Nanobody variants against a Paenibacillus Knr4/Smi1-like protein

A phenylalanine in a loop just past a helix, surrounded by glutamates and aspartates, is the most distinctive residue of this site. The target is a Knr4/Smi1-like domain-containing protein from Paenibacillus, possibly one domain of it, and the binder is a nanobody. All structures and binding changes here are a computer model's predictions, not observations.

Target sequence: MWRIDHENKYKPLDLNIVGEVETTLGYKLPKSYIELLGIQNGGELQKNVIHCEKKTGTKSVCTGRFYPLEKVAINFQEHINIIEEQLAFSDHNRDIYQSYKMILPISVENHGYVCLDYRNSLTDPSVVYFYDEDLVDYYIASSFDDFLKKLFSLDLM

Starting nanobody: QVQLVESGGGSVQAGGSLRLSCAASGSTSSIRFMGWFRQAPGKEREGVAALFTRSGKTYYANSVKGRFTVSLDNAKNTVYLQMNSLKPEDTALYYCAARDYYEDVGGTRTSKYYWGQGTQVTVSA

Here is the predicted structure of the unmutated complex.
């Protein structure tokens, strides 16, 4: 469920662009993700908190603002550019984090991103949380459907 | 708008030291990244050292690690590059760079880069 777009900032999803976006990205978008954007094409969720798995336990993160679908590919290219610039300063081989082109951000809060993780499947991604300053990702969910079931709100506490 | 002004370049003998400064002015509160790049004649510009302004995390190119130190003085909005044990291959035009991020109302994520004019560093054998 979305926080209502009272200012009409997000144009309705044009289902005709889904195939074009998938072709540009090289990845299949989850049906449940497209259905969610069909209700409102971007913005913030009412239940906007989720746990991610870290080495030392779990952490709560905010899902932030979801991109409208027509911005996803452009924002991905900018995301890639930012990562590549940071990798230019690495103490390590540039190959240490080569998988960033398979981790598609779909929302942002500061320097953290909810991402569709295509590292194991071009069609059935898992969901991870990515921090761009640290170039690390943390597991959230096995699918976008599972991600939606795990959402909660601190306002209900 | 952000403006960057470099200083501290010059000529030194191999083994010497220089300290570069980059003073930032204008709308600096949104800056997330400040760093140093260099470009030798006929070569591509390369990253040298960078600092993320909120986390304080620093990064260095392998060719300068252990010899160069980047630091930030938040009170002066100034980033420094301390260059020790300089080598002739460090000869280049050194640029200060800053990057901010913003997201417009329609959801487009954009970053904008600001560049200084550069300061020349020449290291003789």
């Amino acid at each position: 469920m979305w926080r209502i777009d009272h200012e009409n900032k997000y144009k309705p999803l044009d289902l005709n662009i889904v195939g074009e976006v998938e072709t540009t990205l090289g990845y299949k978008l989850p049906k449940s993700y497209i259905e969610l954007l069909g209700i409102q094409n971007g913005g913030e969720l009412q239940k906007n908190v989720i746990h991610c798995e870290k080495k030392t336990g779990t952490k709560s993160v905010c899902t932030g603002r979801f991109y409208p679908l027509e911005k996803v590919a452009i924002n991905f290219q900018e995301h890639i550019n930012i990562i590549e610039e940071q990798l230019a300063f690495s103490d390590h081989n540039r190959d240490i984090y080569q998988s960033y082109k398979m981790i598609l951000p779909i929302s942002v809060e500061n320097h953290g991103y909810v991402c569709l993780d295509y590292r194991n499947s071009l069609t059935d991604p898992s969901v991870v949380y990515f921090y761009d300053e640290d170039l690390v990702d943390y597991y959230i969910a096995s699918s976008f459907d599972d991600f939606l079931k795990k959402l909660f709100s601190l306002d209900l506490m | 708008q952000v403006q960057l002004v470099e200083s501290g370049g010059g000529s030194v003998q191999a083994g010497g030291s220089l300290r570069l400064s980059c003073a930032a002015s204008g709308s600096t509160s949104s800056i997330r990244f400040m760093g140093w790049f260099r470009q030798a004649p006929g070569k591509e510009r390369e990253g040298v050292a960078a600092l993320f302004t909120r986390s304080g995390k620093t990064y260095y190119a392998n060719s300068v690690k252990g010899r160069f130190t980047v630091s930030l003085d938040n009170a002066k909005n100034t980033v420094y590059l301390q260059m020790n044990s300089l080598k002739p291959e460090d000869t280049a035009l050194y640029y200060c760079a800053a990057r901010d991020y913003y997201e417009d109302v329609g959801g487009t994520r954009t970053s904008k880069y600001y560049w200084g004019q550069g300061t020349q560093v020449t290291v003789s054998a």

Numbering runs sequentially along each chain, not by an antibody scheme. Each variant is made from, and compared with, the parent, meaning the best design so far. The first parent is the starting nanobody, which the model cannot place reliably on the target.

The predicted outcome of Gly106 to Ser, in the binder's CDR3, is no real change in binding. The small polar side chain leaves the placement uncertain, and the mutation is dropped.

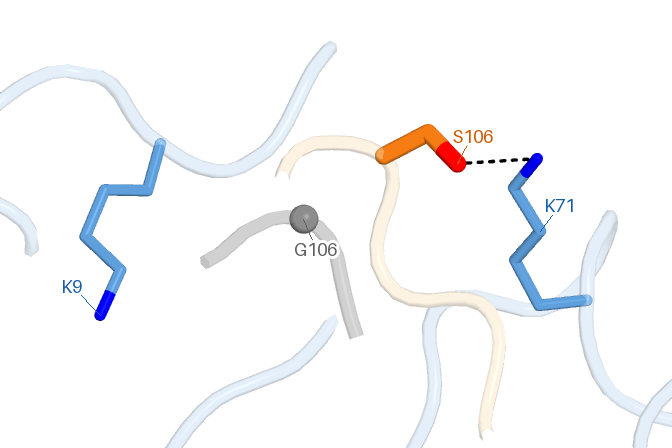
Gly106 to Ser with target Lys9 and Lys71, showing the old side chain in gray, the new one in orange and target residues in blue. The close-ups each come from a single predicted structure, whose polar contacts are dashed; the text follows the consensus of the predictions, so the two can differ.

Variant Arg109 to Ile, also in CDR3, is predicted to be affinity-preserving. Trading a charge for a branched hydrocarbon yields no dependable contacts, so the parent stays.

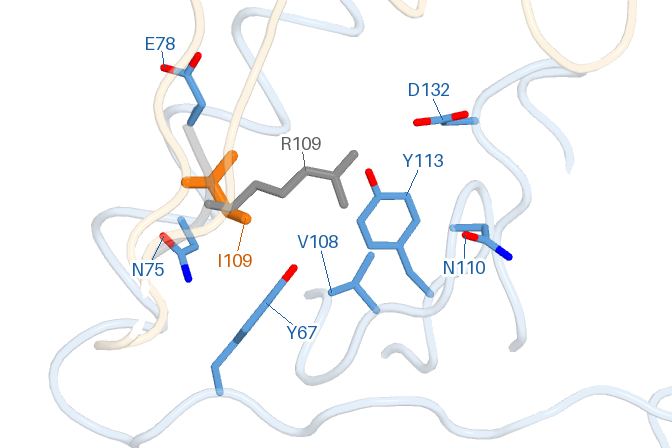
Arg109 to Ile with target residues including Tyr67, Asn75 and Glu78.

Carrying Tyr113 to Trp in CDR3, the binder is expected to attach about as firmly as before. The larger ring does not settle its position and is not kept.

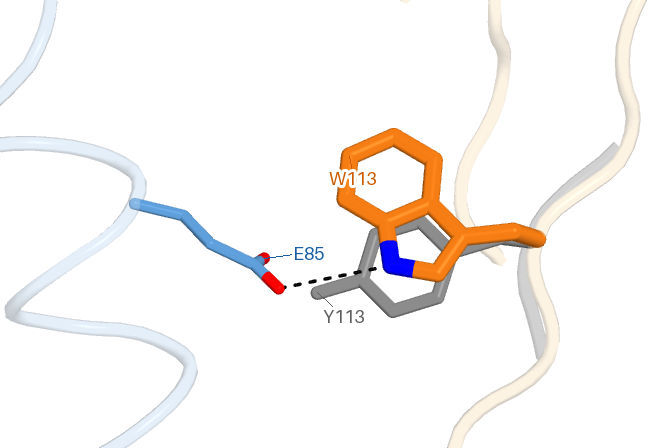
Binder Tyr113 to Trp with target Glu85.

The computed outcome of Arg99 to Tyr together with Glu103 to Gln is a loss of binding. Both remove a CDR3 charge, but without a trustworthy complex the loss cannot be explained or assigned to either. Both are dropped.

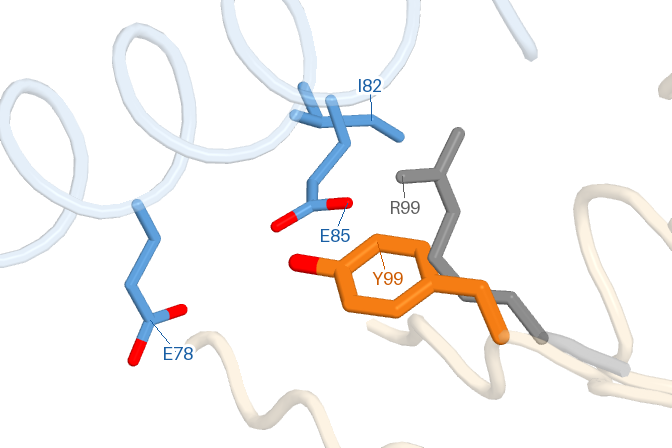
Arg99 to Tyr with target Glu78, Ile82 and Glu85.

Variant Gly106 to Arg comes out as affinity-preserving in the model. Like serine, the long charged side chain leaves the binder without a clear position, and glycine stays.

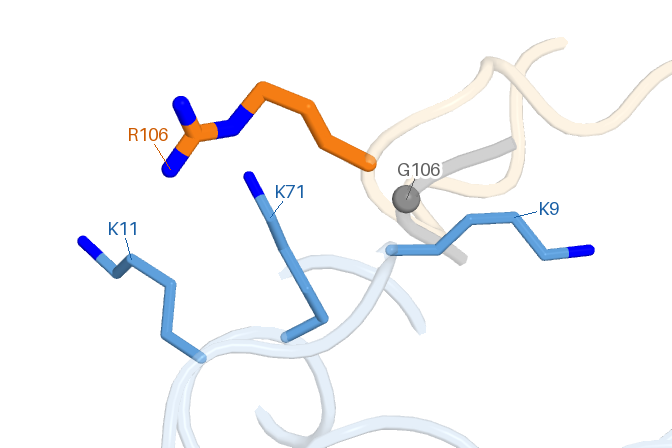
Gly106 to Arg with target Lys9, Lys11 and Lys71.

With Phe52 to Tyr in CDR2, the binder is predicted to hold with much the same firmness. The placement remains unresolved with the added hydroxyl, and the parent is unchanged.

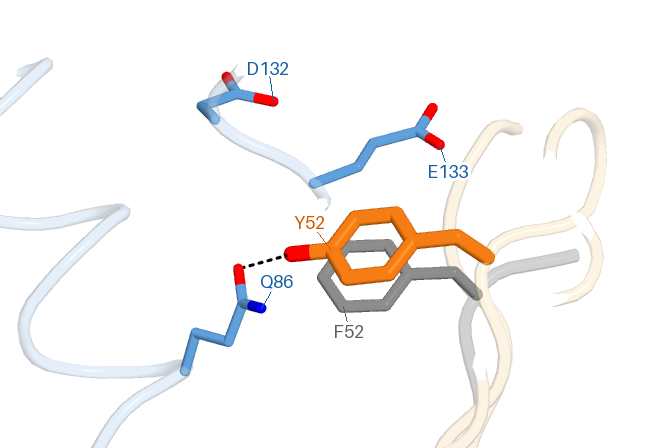
Phe52 to Tyr with target Gln86, Asp132 and Glu133.

The predicted outcome of the binder's Tyr113 to Arg is a gain in binding. The complex now has a credible arrangement, in which Arg113 lies against Glu85 on the target helix and forms a salt bridge with it. Charge pairing probably supplies an anchor that neither tyrosine nor tryptophan offers. This variant becomes the parent.

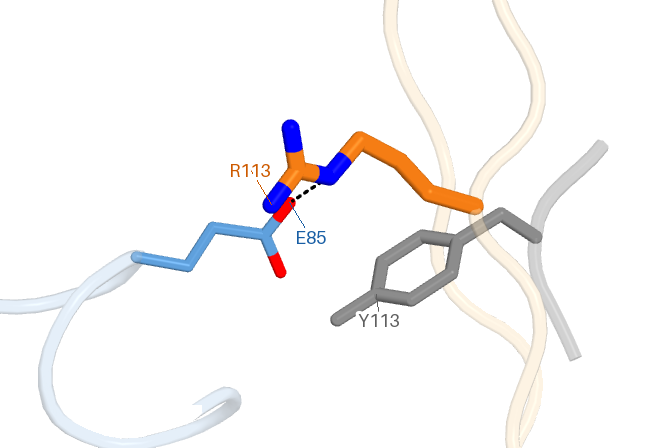
Binder Tyr113 to Arg with target Glu85.

Variant Tyr101 to Gln, in CDR3, is computed to be affinity-enhancing. The tyrosine rests on target Ile82, whereas glutamine only grazes target Ile82, His111 and Tyr113. These lighter contacts do not explain the gain, though a slimmer side chain may be easier to accommodate. The mutation is carried forward.

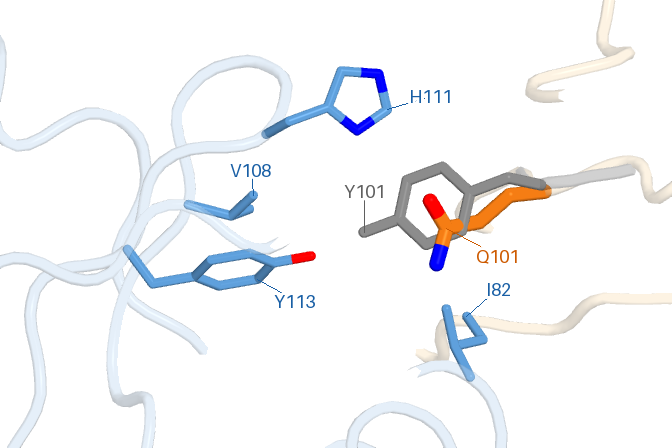
Tyr101 to Gln with target Ile82, Val108, His111 and Tyr113.

Carrying Arg99 to Lys, the binder is expected to attach with about equal firmness. Both side chains lie against target Glu85 and form a salt bridge with it, suggesting that either positive charge serves. Binder Phe33 and Arg113 lose their packing against that glutamate at no evident cost. The parent keeps arginine.

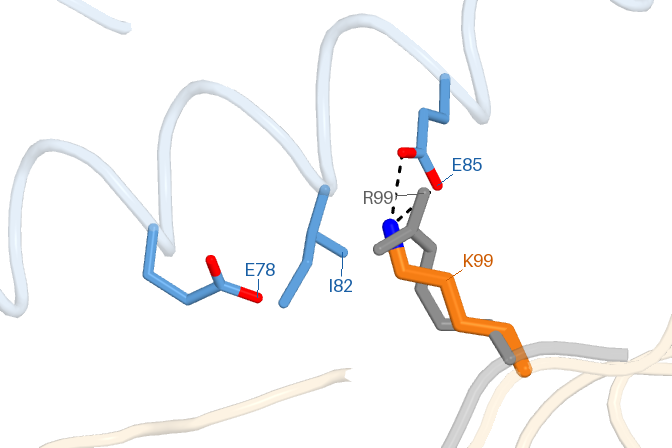
Arg99 to Lys with target Glu78, Ile82 and Glu85.

The modelled outcome of Phe52 to Val is a large loss of binding. The parent's ring sits against target Gln86 and Glu133, and with valine the binder can no longer be placed reliably. Valine is probably too short to span those residues, and Phe52 stays.

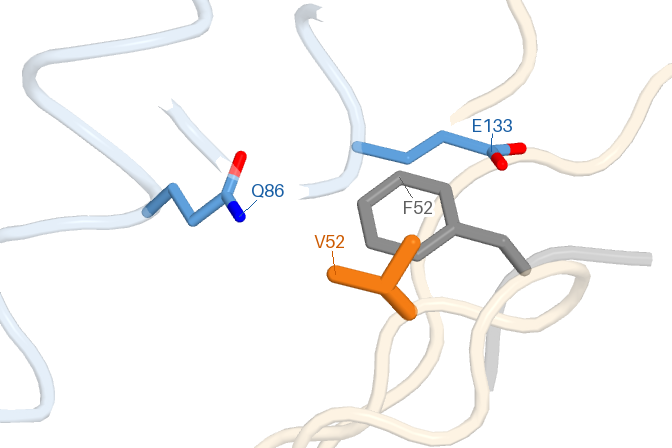
Phe52 to Val with target Gln86 and Glu133.

Variant Ser55 to His, in CDR2, is predicted to be affinity-lowering. Histidine keeps serine's hydrogen bond to target Glu133 and adds packing there, but binder Lys57 no longer rests against target Asp134. The bulkier ring may displace its neighbour, and the mutation is dropped.

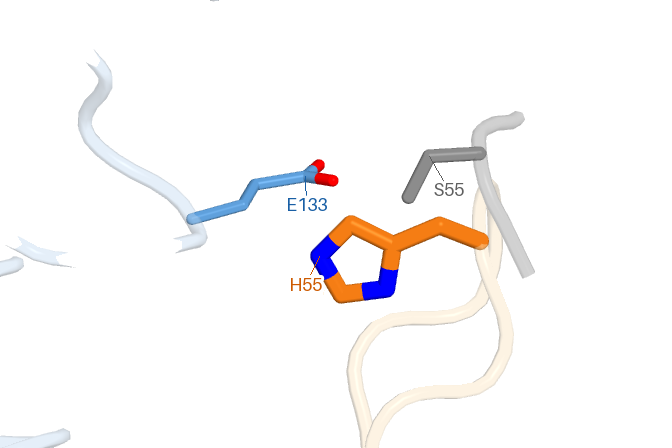
Ser55 to His with target Glu133.

Carrying Tyr59 to Arg in CDR2 and Arg109 to Leu in CDR3, the binder is expected to attach more firmly. Like the tyrosine, Arg59 lies against target Phe89 and hydrogen-bonds to the backbone of target Glu133, and it adds packing and a hydrogen bond with target Gln86. Arg109 rests on target Tyr67, Asn75 and Val108 and hydrogen-bonds to target Tyr113. Leu109 instead lies along the target helix at Asn75, Glu78 and His79, keeping the backbone hydrogen bond to Asn75.

The binder's framework also gains backbone hydrogen bonds, from Gly47 to target Ala88 and from Tyr60 to target Asp91. The binder may be seating better as a whole, but neither mutation can be credited alone. Both enter the parent.

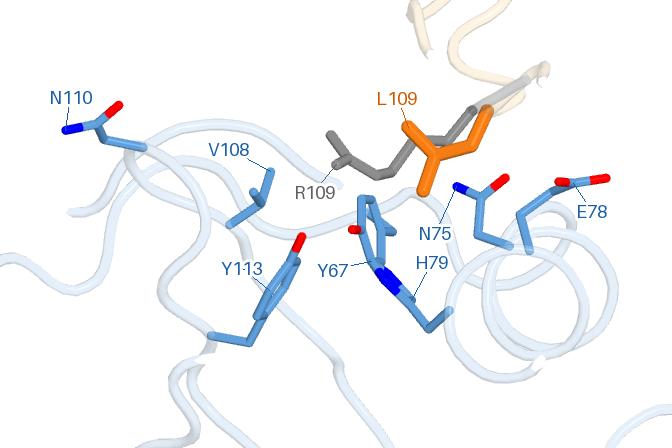
Arg109 to Leu with target residues including Tyr67, Asn75, Glu78 and His79.

The predicted outcome of Arg113 to Leu is a large loss of binding. Leucine cannot form the salt bridge and hardly reaches target Glu85. The backbone pairings of binder Gly47 and Tyr60 disappear, as does a hydrogen bond from binder Arg32 to target His111, while binder Arg54 gains contact with target Asn110. The charge pair appears to steady the wider interface, and Arg113 stays.

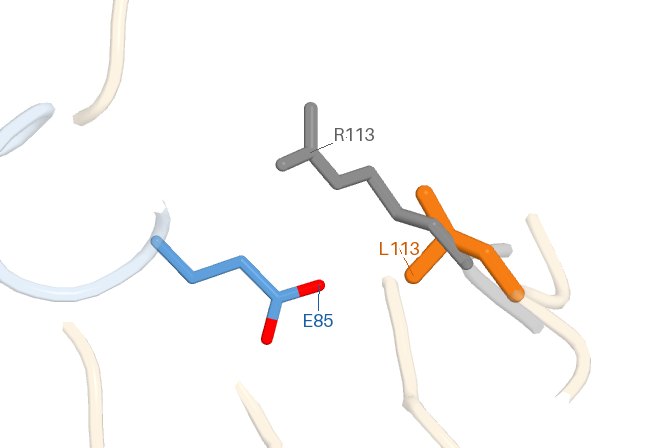
Arg113 to Leu with target Glu85.

Variant Phe33 to His, in CDR1, is computed to be strongly affinity-lowering. Phenylalanine lies against target Glu85 and Phe89, whereas histidine offers only a hydrogen bond to Glu85. Binder Arg59 trades its Phe89 packing and Gln86 hydrogen bond for a bond to target His92, and binder Arg32 loses a salt bridge to target Glu133. The smaller polar ring likely breaks up the cluster around Phe89, so it is not kept.

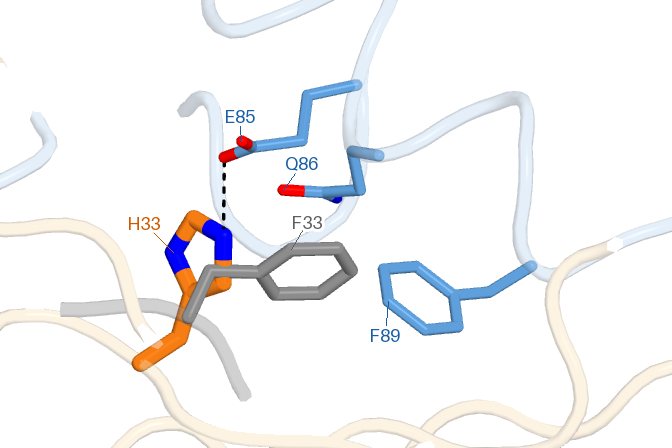
Phe33 to His with target Glu85, Gln86 and Phe89.

With Glu103 to Tyr, the binder is predicted to hold more firmly. The glutamate's salt bridge to target Arg65 gives way to a ring that rests on target Tyr67 and Val108 and hydrogen-bonds to Tyr67. Binder Leu109 also reaches target Ile82. Covering this nonpolar patch seems to outweigh both the lost charge pair and binder Arg32's lost bonds to target His111, Asp132 and Glu133. This variant becomes the parent.

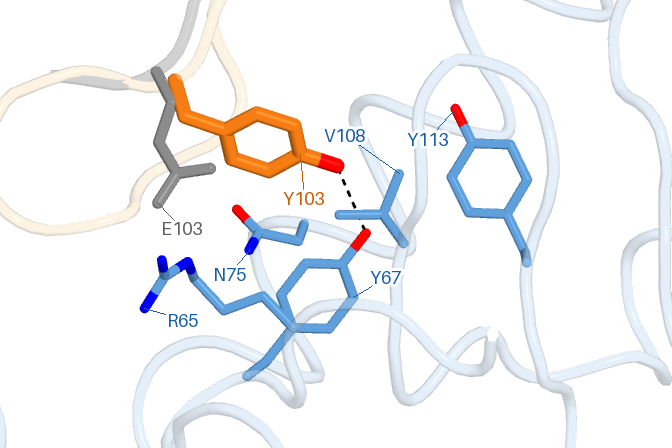
Glu103 to Tyr with target residues including Arg65, Tyr67 and Val108.

The modelled outcome of Ser111 to Arg, in CDR3, is a large loss of binding. Serine hydrogen-bonds to target Glu78 through both backbone and side chain. Arginine keeps the contact with target Ile82 but gives up Glu78 for bonds to target Tyr113 and Asp132. Binder Phe37 and Gly47 lose target Ala88, and binder Arg59 swaps its bond to target Gln86 for a salt bridge to Asp134. The long side chain probably shifts the binder in a way the new salt bridges cannot repay, and serine stays.

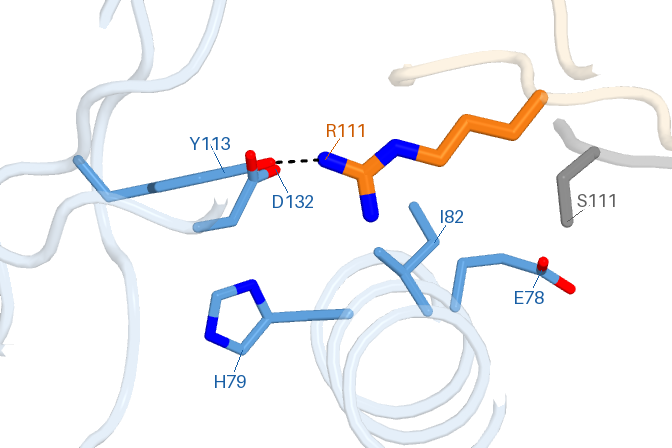
Ser111 to Arg with target Glu78, His79, Ile82, Tyr113 and Asp132.

The best design carries Tyr59 to Arg, Tyr101 to Gln, Glu103 to Tyr, Arg109 to Leu and Tyr113 to Arg. It has a confidently modelled interface and is predicted to bind far better than the start.

Final nanobody: QVQLVESGGGSVQAGGSLRLSCAASGSTSSIRFMGWFRQAPGKEREGVAALFTRSGKTRYANSVKGRFTVSLDNAKNTVYLQMNSLKPEDTALYYCAARDQYYDVGGTLTSKRYWGQGTQVTVSA

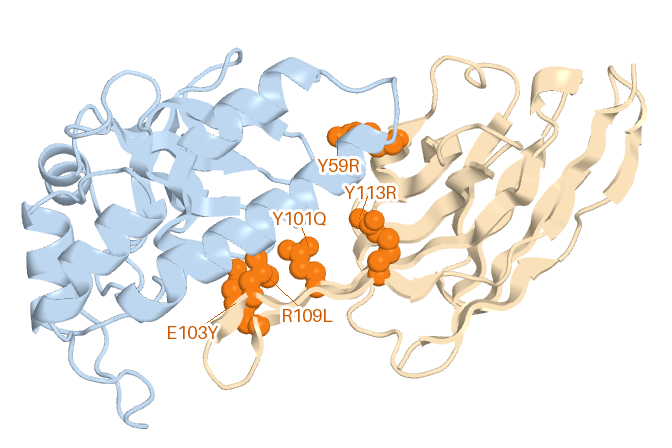
The whole final complex, with the target in pale blue, the binder in pale orange and side chains that differ from the start as orange spheres.

The predictions favor a binder that meets target Glu85 with positive charges, arginine at 113 and arginine or lysine at 99, and covers target Phe89 with Phe33 and the framework's Phe37. They favor aromatic rings at binder 52, against target Gln86 and Glu133, and at 103, against target Tyr67 and Val108. Small hydroxyl side chains suit binder 55 and 111, facing target Glu133 and Glu78, and glutamine does better than tyrosine at 101. Arg59 and Leu109 are supported as a pair, alongside framework backbone bonds to target Ala88 and Asp91. The predictions argue against an uncharged residue at 113, a polar ring at 33, a short side chain at 52, and extra bulk at 55 or 111, even when it brings a new hydrogen bond or salt bridge.